Designing a minibinder for a Synechococcus ATP-binding protein

The target is an ATP-binding protein from Synechococcus, with the sequence: MENPSTHKKIINRIVSVPSMDSWDELINFISTETDQYISDKKKSYGLKLAAEEIISNIVRISEDKEGVIIKIKSQKVTSAKGKLAFELVIADNGVYFNPEFDSLENPSPKIKISERKEGGLGLFLAKVSCDSVKYIYKDFFNIYTLSINMEEIHDKLG

The starting binder is: MKKKKGDVILVASLREGSRFAPKGYVQFVILTKKGDDWTYDIIFVPKSKAKEAAEALDKLAEELN

Co-folded model of the target and the binder:
């Protein structure tokens, strides 16, 4: 059930193809939007890594598929309690893939780094590094929402 | 003698090719569990030392886990 008192203000958006040819374009969008709106360096970096992981998965899954698009938007969201959050919303109309964030197994401490595939911890990292991660499937789109709580913007008095 | 193996868990992974890592460096993501809470840390290591760093992190994880 959607919270009717939640308010969303879209900041920017990009529509592209999930491919290695567009990788720089997508990553630059993530970096520019995140660096501009998240002042905490660790949280900013964590959000960028989480977004990179999700986009990387979409690119990999969509390899050699025709007609797949990826949409990314940045937005500010005010919750029912009045808390501000910055969100990156990443969507693709490719193959259905639910990361099951709520059911992710803890990473095994018995697997050595050399034996672990790159990205094998990526979804778990996304879950840990963001204040909230959410997945829905709607209208043939996988939709990932990555949120970082924002500190209140201090206005100059006067 | 008995370690608190359930209290601290360290897991690490290597991320080559991240566009957010400084040029000439690889990135390690280090996930640490204490109790029910997970935290993460990022370290950057020159590409020439990536294998040494991975071996050192694996050894540390073995001692902690």
């Amino acid at each position: 059930m959607e919270n009717p008192s939640t308010h969303k203000k879209i900041i920017n958006r990009i529509v592209s193809v999930p491919s290695m040819d567009s990788w720089d374009e997508l990553i630059n969008f993530i970096s520019t939007e995140t660096d501009q709106y998240i002042s905490d360096k660790k949280k900013s970096y964590g959000l960028k890594l989480a977004a990179e992981e999700i986009i990387s998965n979409i690119v990999r899954i969509s390899e050699d598929k025709e007609g797949v698009i990826i949409k990314i938007k940045s937005q500010k969201v005010t919750s029912a309690k009045g808390k501000l959050a910055f969100e990156l919303v990443i969507a693709d109309n490719g193959v259905y893939f639910n990361p099951e964030f709520d059911s992710l197994e803890n990473p095994s401490p018995k697997i050595k780094i050399s034996e672990r595939k790159e990205g094998g911890l990526g979804l778990f990292l996304a879950k840990v590094s963001c204040d909230s991660v959410k997945y829905i499937y709607k209208d043939f789109f996988n939709i990932y929402t990555l949120s970082i709580n924002m500190e209140e913007i201090h206005d100059k008095l006067g | 003698m008995k370690k608190k193996k359930g209290d601290v868990i360290l897991v690490a992974s290597l991320r080559e090719g991240s566009r957010f890592a400084p040029k000439g460096y690889v990135q390690f993501v280090i996930l640490t569990k204490k109790g029910d809470d997970w935290t993460y840390d990022i370290i950057f290591v020159p590409k020439s030392k990536a294998k040494e760093a991975a071996e050192a992190l694996d050894k540390l994880a073995e001692e902690l886990n």

All structures and binding effects here are computed estimates that only experiments could confirm.

What happens when the binder receives A12V, Q27E and Y40E? These strand residues touch different parts of the target: A12 meets I113, Q27 meets Y45 and L49, and Y40 lies against K42, G46, L125, V128 and S129. The variant is inferior by the score and is dropped. It has no reliably modelled placement, so contacts cannot explain the result, though two new charges beside largely nonpolar surfaces may be costly.

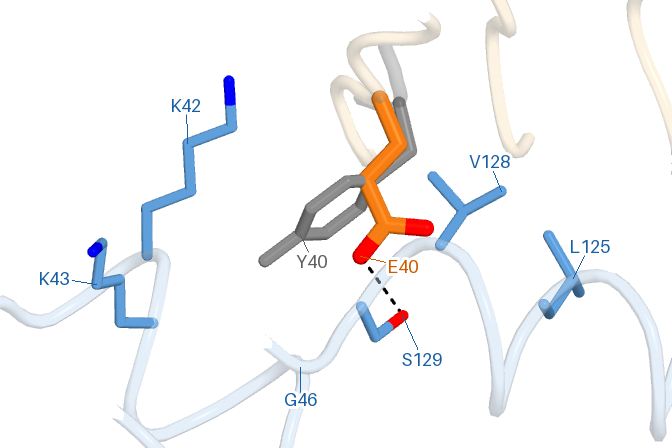
Y40E is shown near target K42, G46, L125 and V128, with the old side chain gray, the new one orange and target residues blue. Throughout, dashed lines are the polar contacts of just the one model drawn; the text goes by what most predictions agree on, which may be fewer bonds.

How do I9Q, A12P and F20L fare together? I9 rests on target P109, A12 on I113, and the loop residue F20 on I27, Y45, K48 and E52. The combination is predicted to boost binding and becomes the parent sequence. Q9 only grazes P109, P12 keeps I113, and L20 trades target I27 for L49. Leucine may fit this helical surface better, but no mutation can be credited alone.

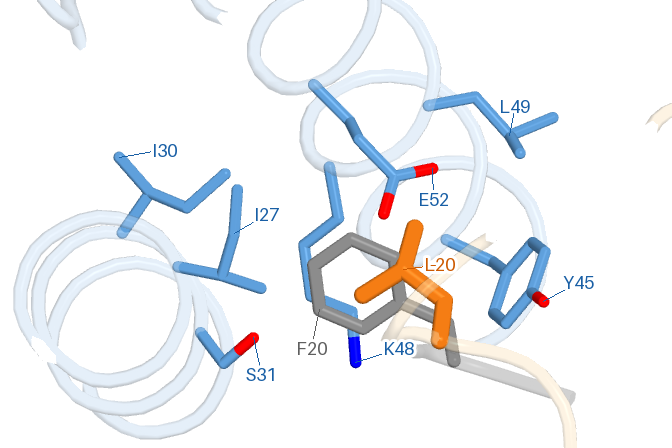
F20L is shown with target I27, Y45, K48, L49 and E52.

What follows from Q27W with T39I? Binder Q27 hydrogen-bonds to target Y45, while T39 hardly reaches V128. This is a poorer predicted binder, so the parent stays. I39 remains peripheral. W27 contacts Y45 and L49 without the hydrogen bond, and binder L20 loses both those partners, suggesting that the large indole crowds it out.

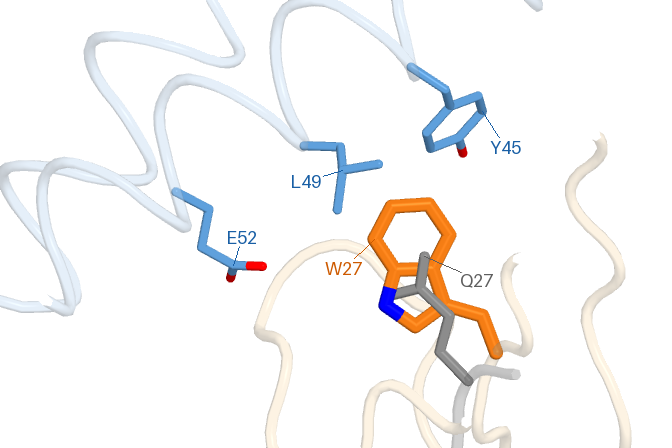
Q27W is shown with target Y45, L49 and E52.

What do L31F, F44L and D58G do? On the binder's strands, L31 touches target F124 and V128, and F44 touches Y45. D58, in its helix, contacts K112 and I113 and hydrogen-bonds to the I113 backbone. The set is predicted to impair binding severely. F31 exchanges V128 for L121 and L125, L44 scarcely meets Y45, and G58 makes no lasting contact. Binder P12 and F28 also lose I113, so the loosened hold there is a likely contributor.

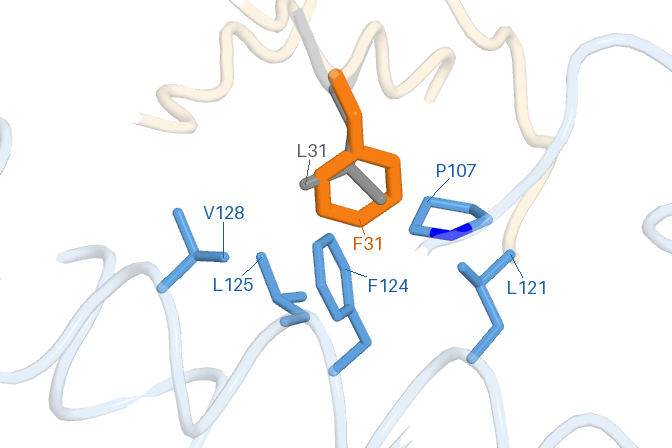
L31F is shown with target L121, F124, L125 and V128.

How does the parent respond to P12N and S18H? P12 sits against target I113, and the loop residue S18 hydrogen-bonds to E52. The variant is far inferior by the score. The binder shifts position: N12 only brushes E118, H18 touches E52 without a hydrogen bond, and binder V11 and F28 lose their contacts with P107, P109 and I113. A polar residue at 12 may undo this nonpolar anchoring.

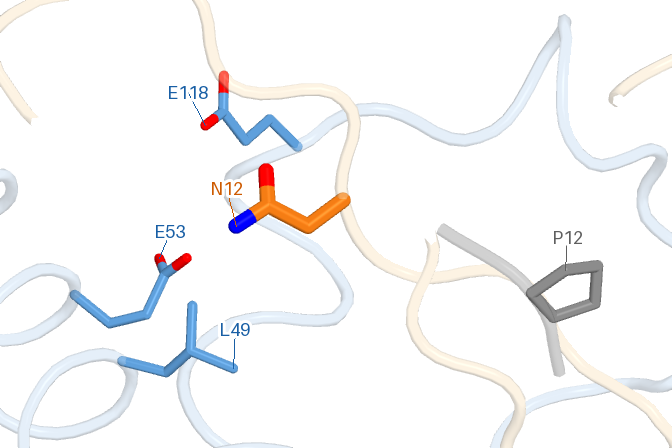
P12N is shown near target L49, E53 and E118, with the old binder overlaid on the new pose.

What is the effect of R19T plus D58S? The binder's loop residue R19 forms a salt bridge with target D24 and touches I27, while D58 lies against K112 and I113. Predicted binding is greatly diminished. T19 keeps only a backbone hydrogen bond to E52, and S58 only a hydrogen bond to the I113 backbone. The shorter, neutral side chains probably give up both packing and charge attraction.

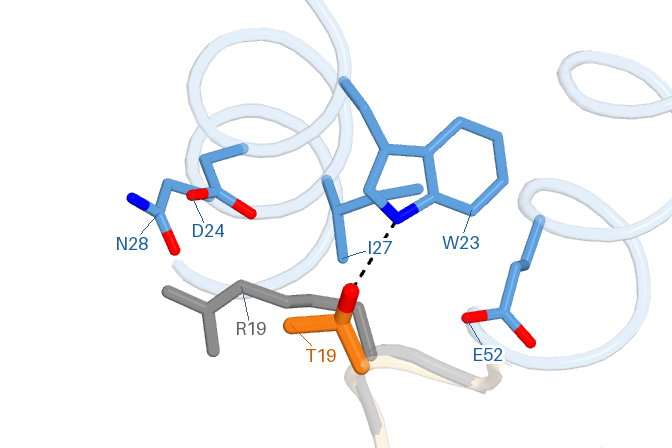
R19T is shown with target W23, D24, I27 and E52.

What if the loop carries R19E and L20E? R19 pairs with target D24, and L20 nestles among Y45, K48, L49 and E52. The pair is predicted to be strongly deleterious. E19 hydrogen-bonds to W23 and E20 forms a salt bridge with K48, but E20 also approaches the like-charged E52, and binder S18 loses its bond to that residue. Acidic side chains seem poorly suited to a patch containing D24 and E52.

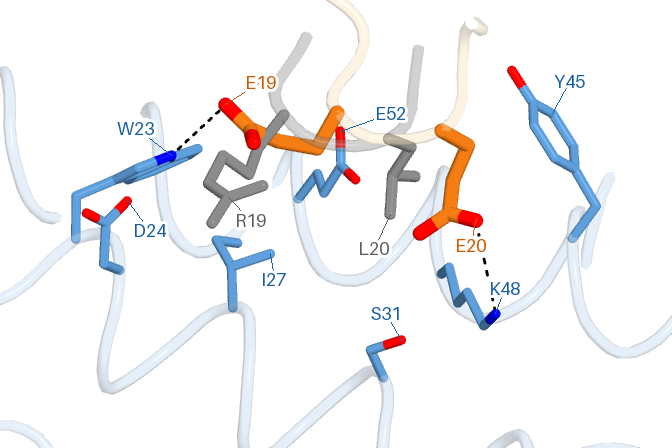
L20E and R19E are shown with target W23, D24, K48 and E52.

Where do Q9F and L20A lead? Binder Q9 makes only glancing contact with target P109, whereas L20 touches Y45, K48, L49 and E52. The result is a much poorer predicted binder. F9 settles on P109, but A20 retains only Y45. Alanine is probably too small to fill the space that leucine occupies.

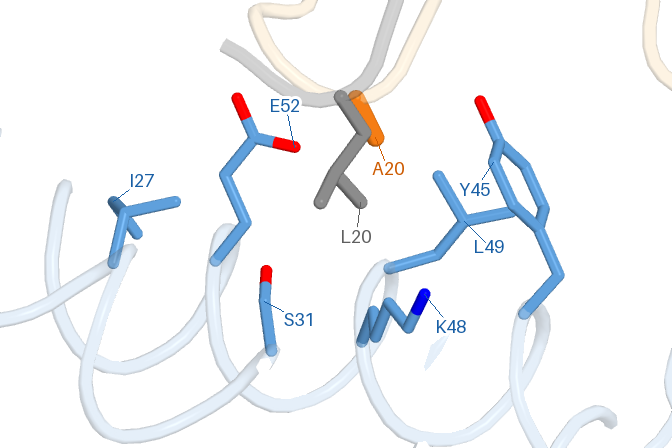
L20A is shown with target Y45, K48, L49 and E52.

How does the combination of Q27I and F44E perform? Both strand residues touch target Y45, and Q27 also hydrogen-bonds to it. These mutations are predicted to improve binding and are carried into the parent sequence. Binder I27 covers Y45 and L49, while E44 supplies a hydrogen bond to Y45. Binder L20 also gains target I27, and R15 bonds to the L49 backbone. The pair may work by swapping roles, placing a nonpolar group near L49 while preserving a polar partner for the tyrosine.

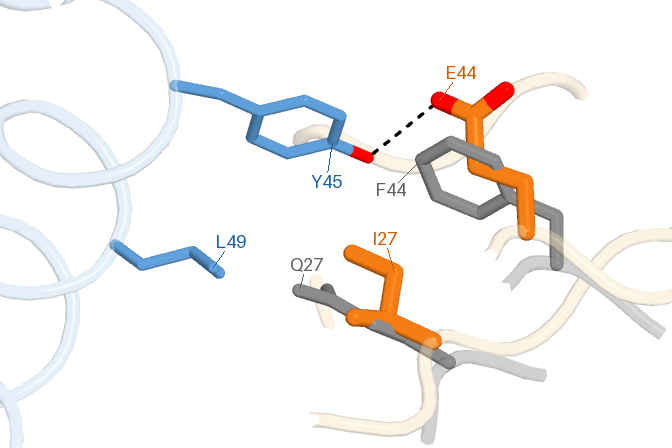
Q27I and F44E are shown with target Y45 and L49.

What comes of Q9M and V11L? On the binder's first strand, Q9 skims target P109, and V11 rests on P107 and P109. The variant is predicted to diminish binding. M9 now lies against P109, L11 keeps both prolines, and binder E62 gains a salt bridge with K112, so the contacts do not account for the decline.

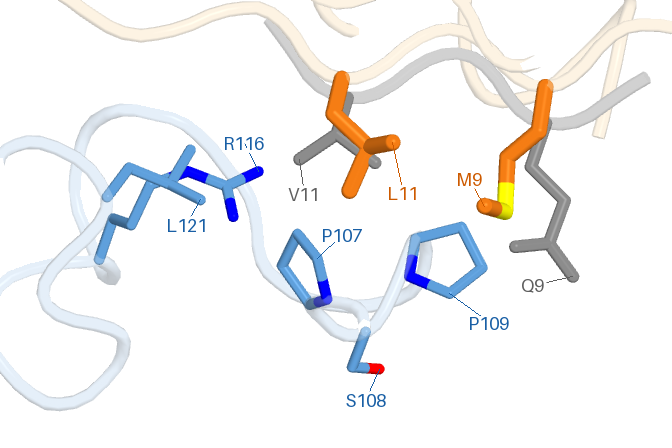
V11L and Q9M are shown with target P107, S108 and P109.

And if V11L is paired with P12V? V11 contacts the same two target prolines, and P12 contacts I113. By the score, this variant is inferior to the parent. L11 adds S108, and V12 keeps I113 while making a backbone hydrogen bond to R116, but binder L57 loses I113. Both variants containing L11 fall short, hinting that the more compact, strand-favoring valine suits this position, though neither isolates it.

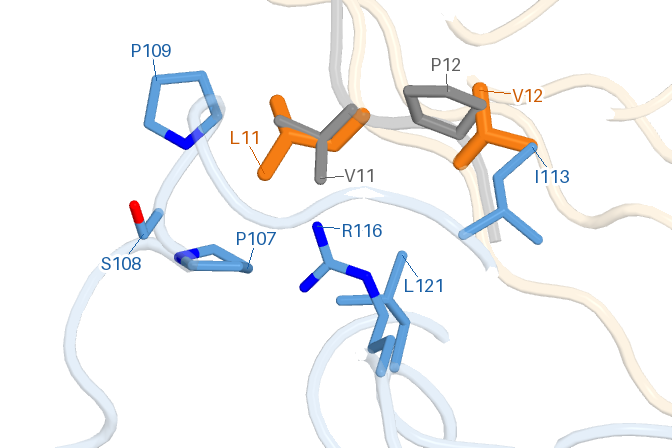
V11L and P12V are shown with target P107, P109, I113 and R116.

What results from L10A with R19E? Binder L10 is only just in reach of target P109, while R19 lies on W23 and I27 and pairs with D24. The change is predicted to be deleterious. A10 stays marginal, and binder N65 loses its hydrogen bond to the P109 backbone. E19 hydrogen-bonds to W23 but places its negative charge near D24, probably turning attraction into repulsion.

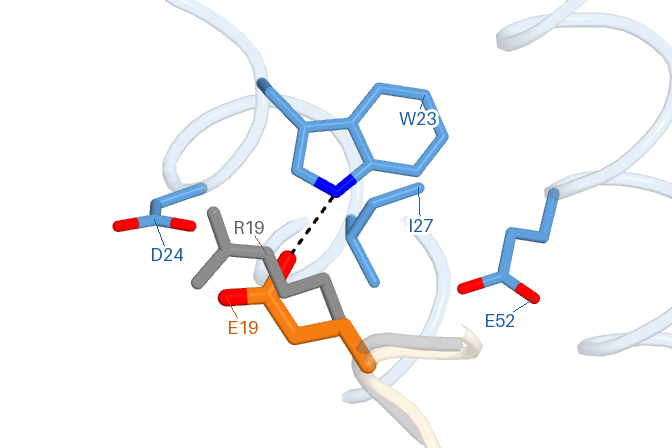
R19E is shown with target W23, D24, I27 and E52.

How do Y40M, I42V and A54E affect the design? Binder Y40 spans target K42, G46, L125, V128 and S129, I42 touches Y45 and L49, and the helix residue A54 touches I113. Together they are predicted to impair binding. M40 packs only against L49 and S129, V42 loses L49, and E54 still meets I113. Thinner coverage of the target's helices is a plausible cause.

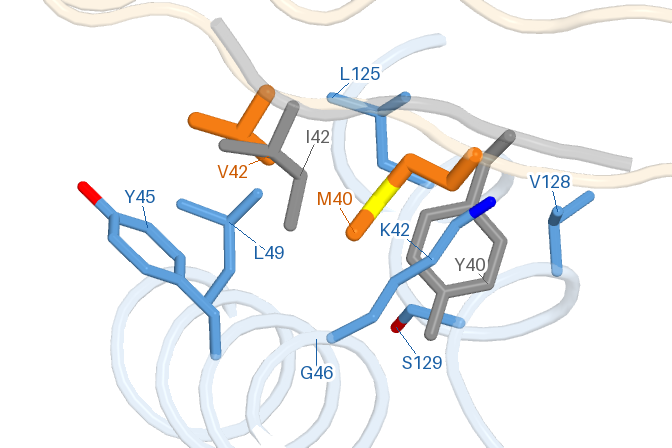
Y40M and I42V are shown with target Y45, L49, L125 and S129.

What about the lysine mutations R15K, Y40K and A54K? Binder R15 pairs with target E52 and bonds to the L49 backbone, Y40 bridges the helices bearing K42 and L125, and A54 meets I113. This variant ranks as a far poorer predicted binder. K15 pairs with both E52 and E53 but loses the backbone bond, K54 keeps I113, and K40 retains just S129. Losing the tyrosine's broad surface likely matters, as may a positive charge near target K42.

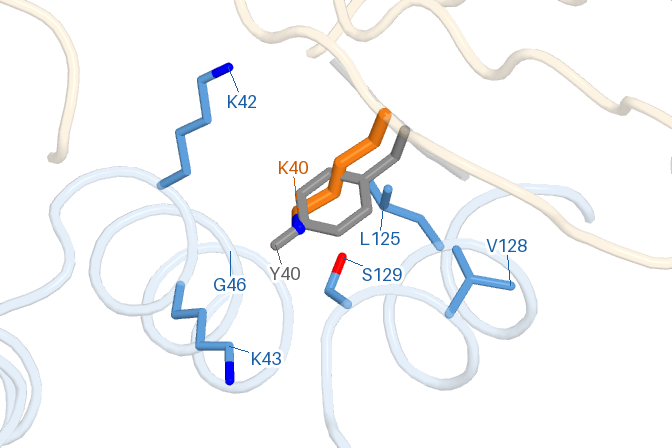
Y40K is shown with target K42, G46, L125, V128 and S129.

What is the outcome of V11Y, L20H and N65Y? Binder V11 touches target P107 and P109, L20 touches I27, Y45, K48, L49 and E52, and the terminal N65 bonds to the P109 backbone. The trio is predicted to diminish binding sharply. Y11 adds S108, and Y65 adds K110 but loses the hydrogen bond. H20 keeps only Y45 and K48, suggesting that a polar ring cannot substitute for leucine here.

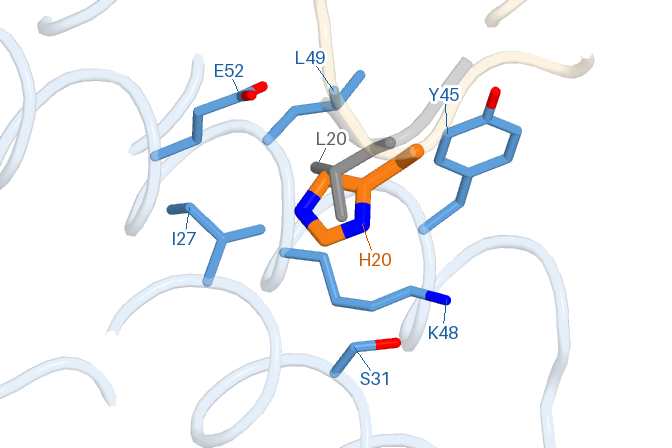
L20H is shown with target I27, Y45, K48, L49 and E52.

How do S18E, K33R and Y40H compare with the parent? Binder S18 hydrogen-bonds to target E52, K33 sits at the fringe of N106, and Y40 covers the surface around K42, G46, L125 and V128. The score finds the variant markedly inferior. R33 remains on the fringe, E18 brings like charge close to E52, and H40 loses G46, V128 and the hydrogen bond to the K42 backbone. Repulsion and a smaller ring may both contribute.

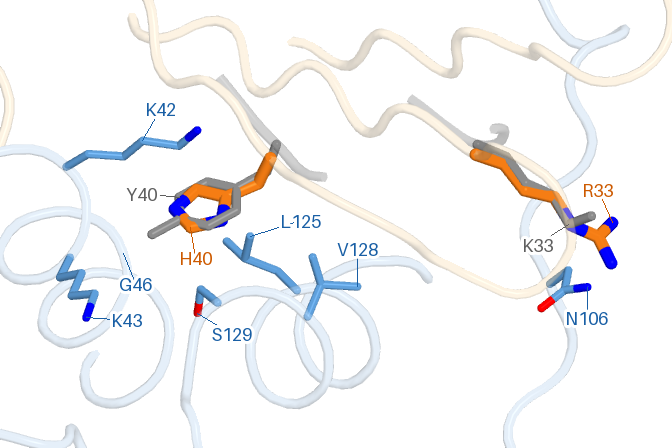
Y40H and K33R are shown with target K42, N106, L125 and V128.

The best design carries I9Q, A12P, F20L, Q27I and F44E. It is a far better predicted binder than the start, with a confidently modelled interface: MKKKKGDVQLVPSLREGSRLAPKGYVIFVILTKKGDDWTYDIIEVPKSKAKEAAEALDKLAEELN

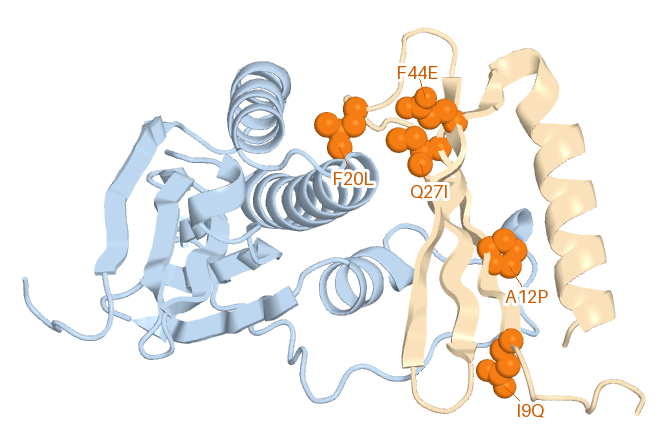
The final complex shows the target in pale blue, the binder in pale orange and the mutated side chains as orange spheres.

What does this target want from a binder? The predictions favor medium-sized aliphatic residues at binder positions 20, 27 and 42 around target Y45 and L49, with E44 as a polar partner for Y45. Binder Y40 provides a broad aromatic surface and hydrogen bonding between target helices, while L31 and W38 cover F124 and V128. Compact, nonpolar V11 and P12 suit the target's P107, P109 and I113, supported by binder F28, L57 and D58. The acidic target residues D24 and E52 are best met by the binder's positive R19 and R15 and its small hydrogen-bonding S18.

The predictions disfavor acidic residues at binder positions 18 to 20, a tiny or polar residue at 20, extra bulk at 11, tryptophan at 27, shortening D58 and replacing Y40. Because every variant combines mutations, these preferences are inferences, best supported where several variants agree, as at positions 19, 20 and 40.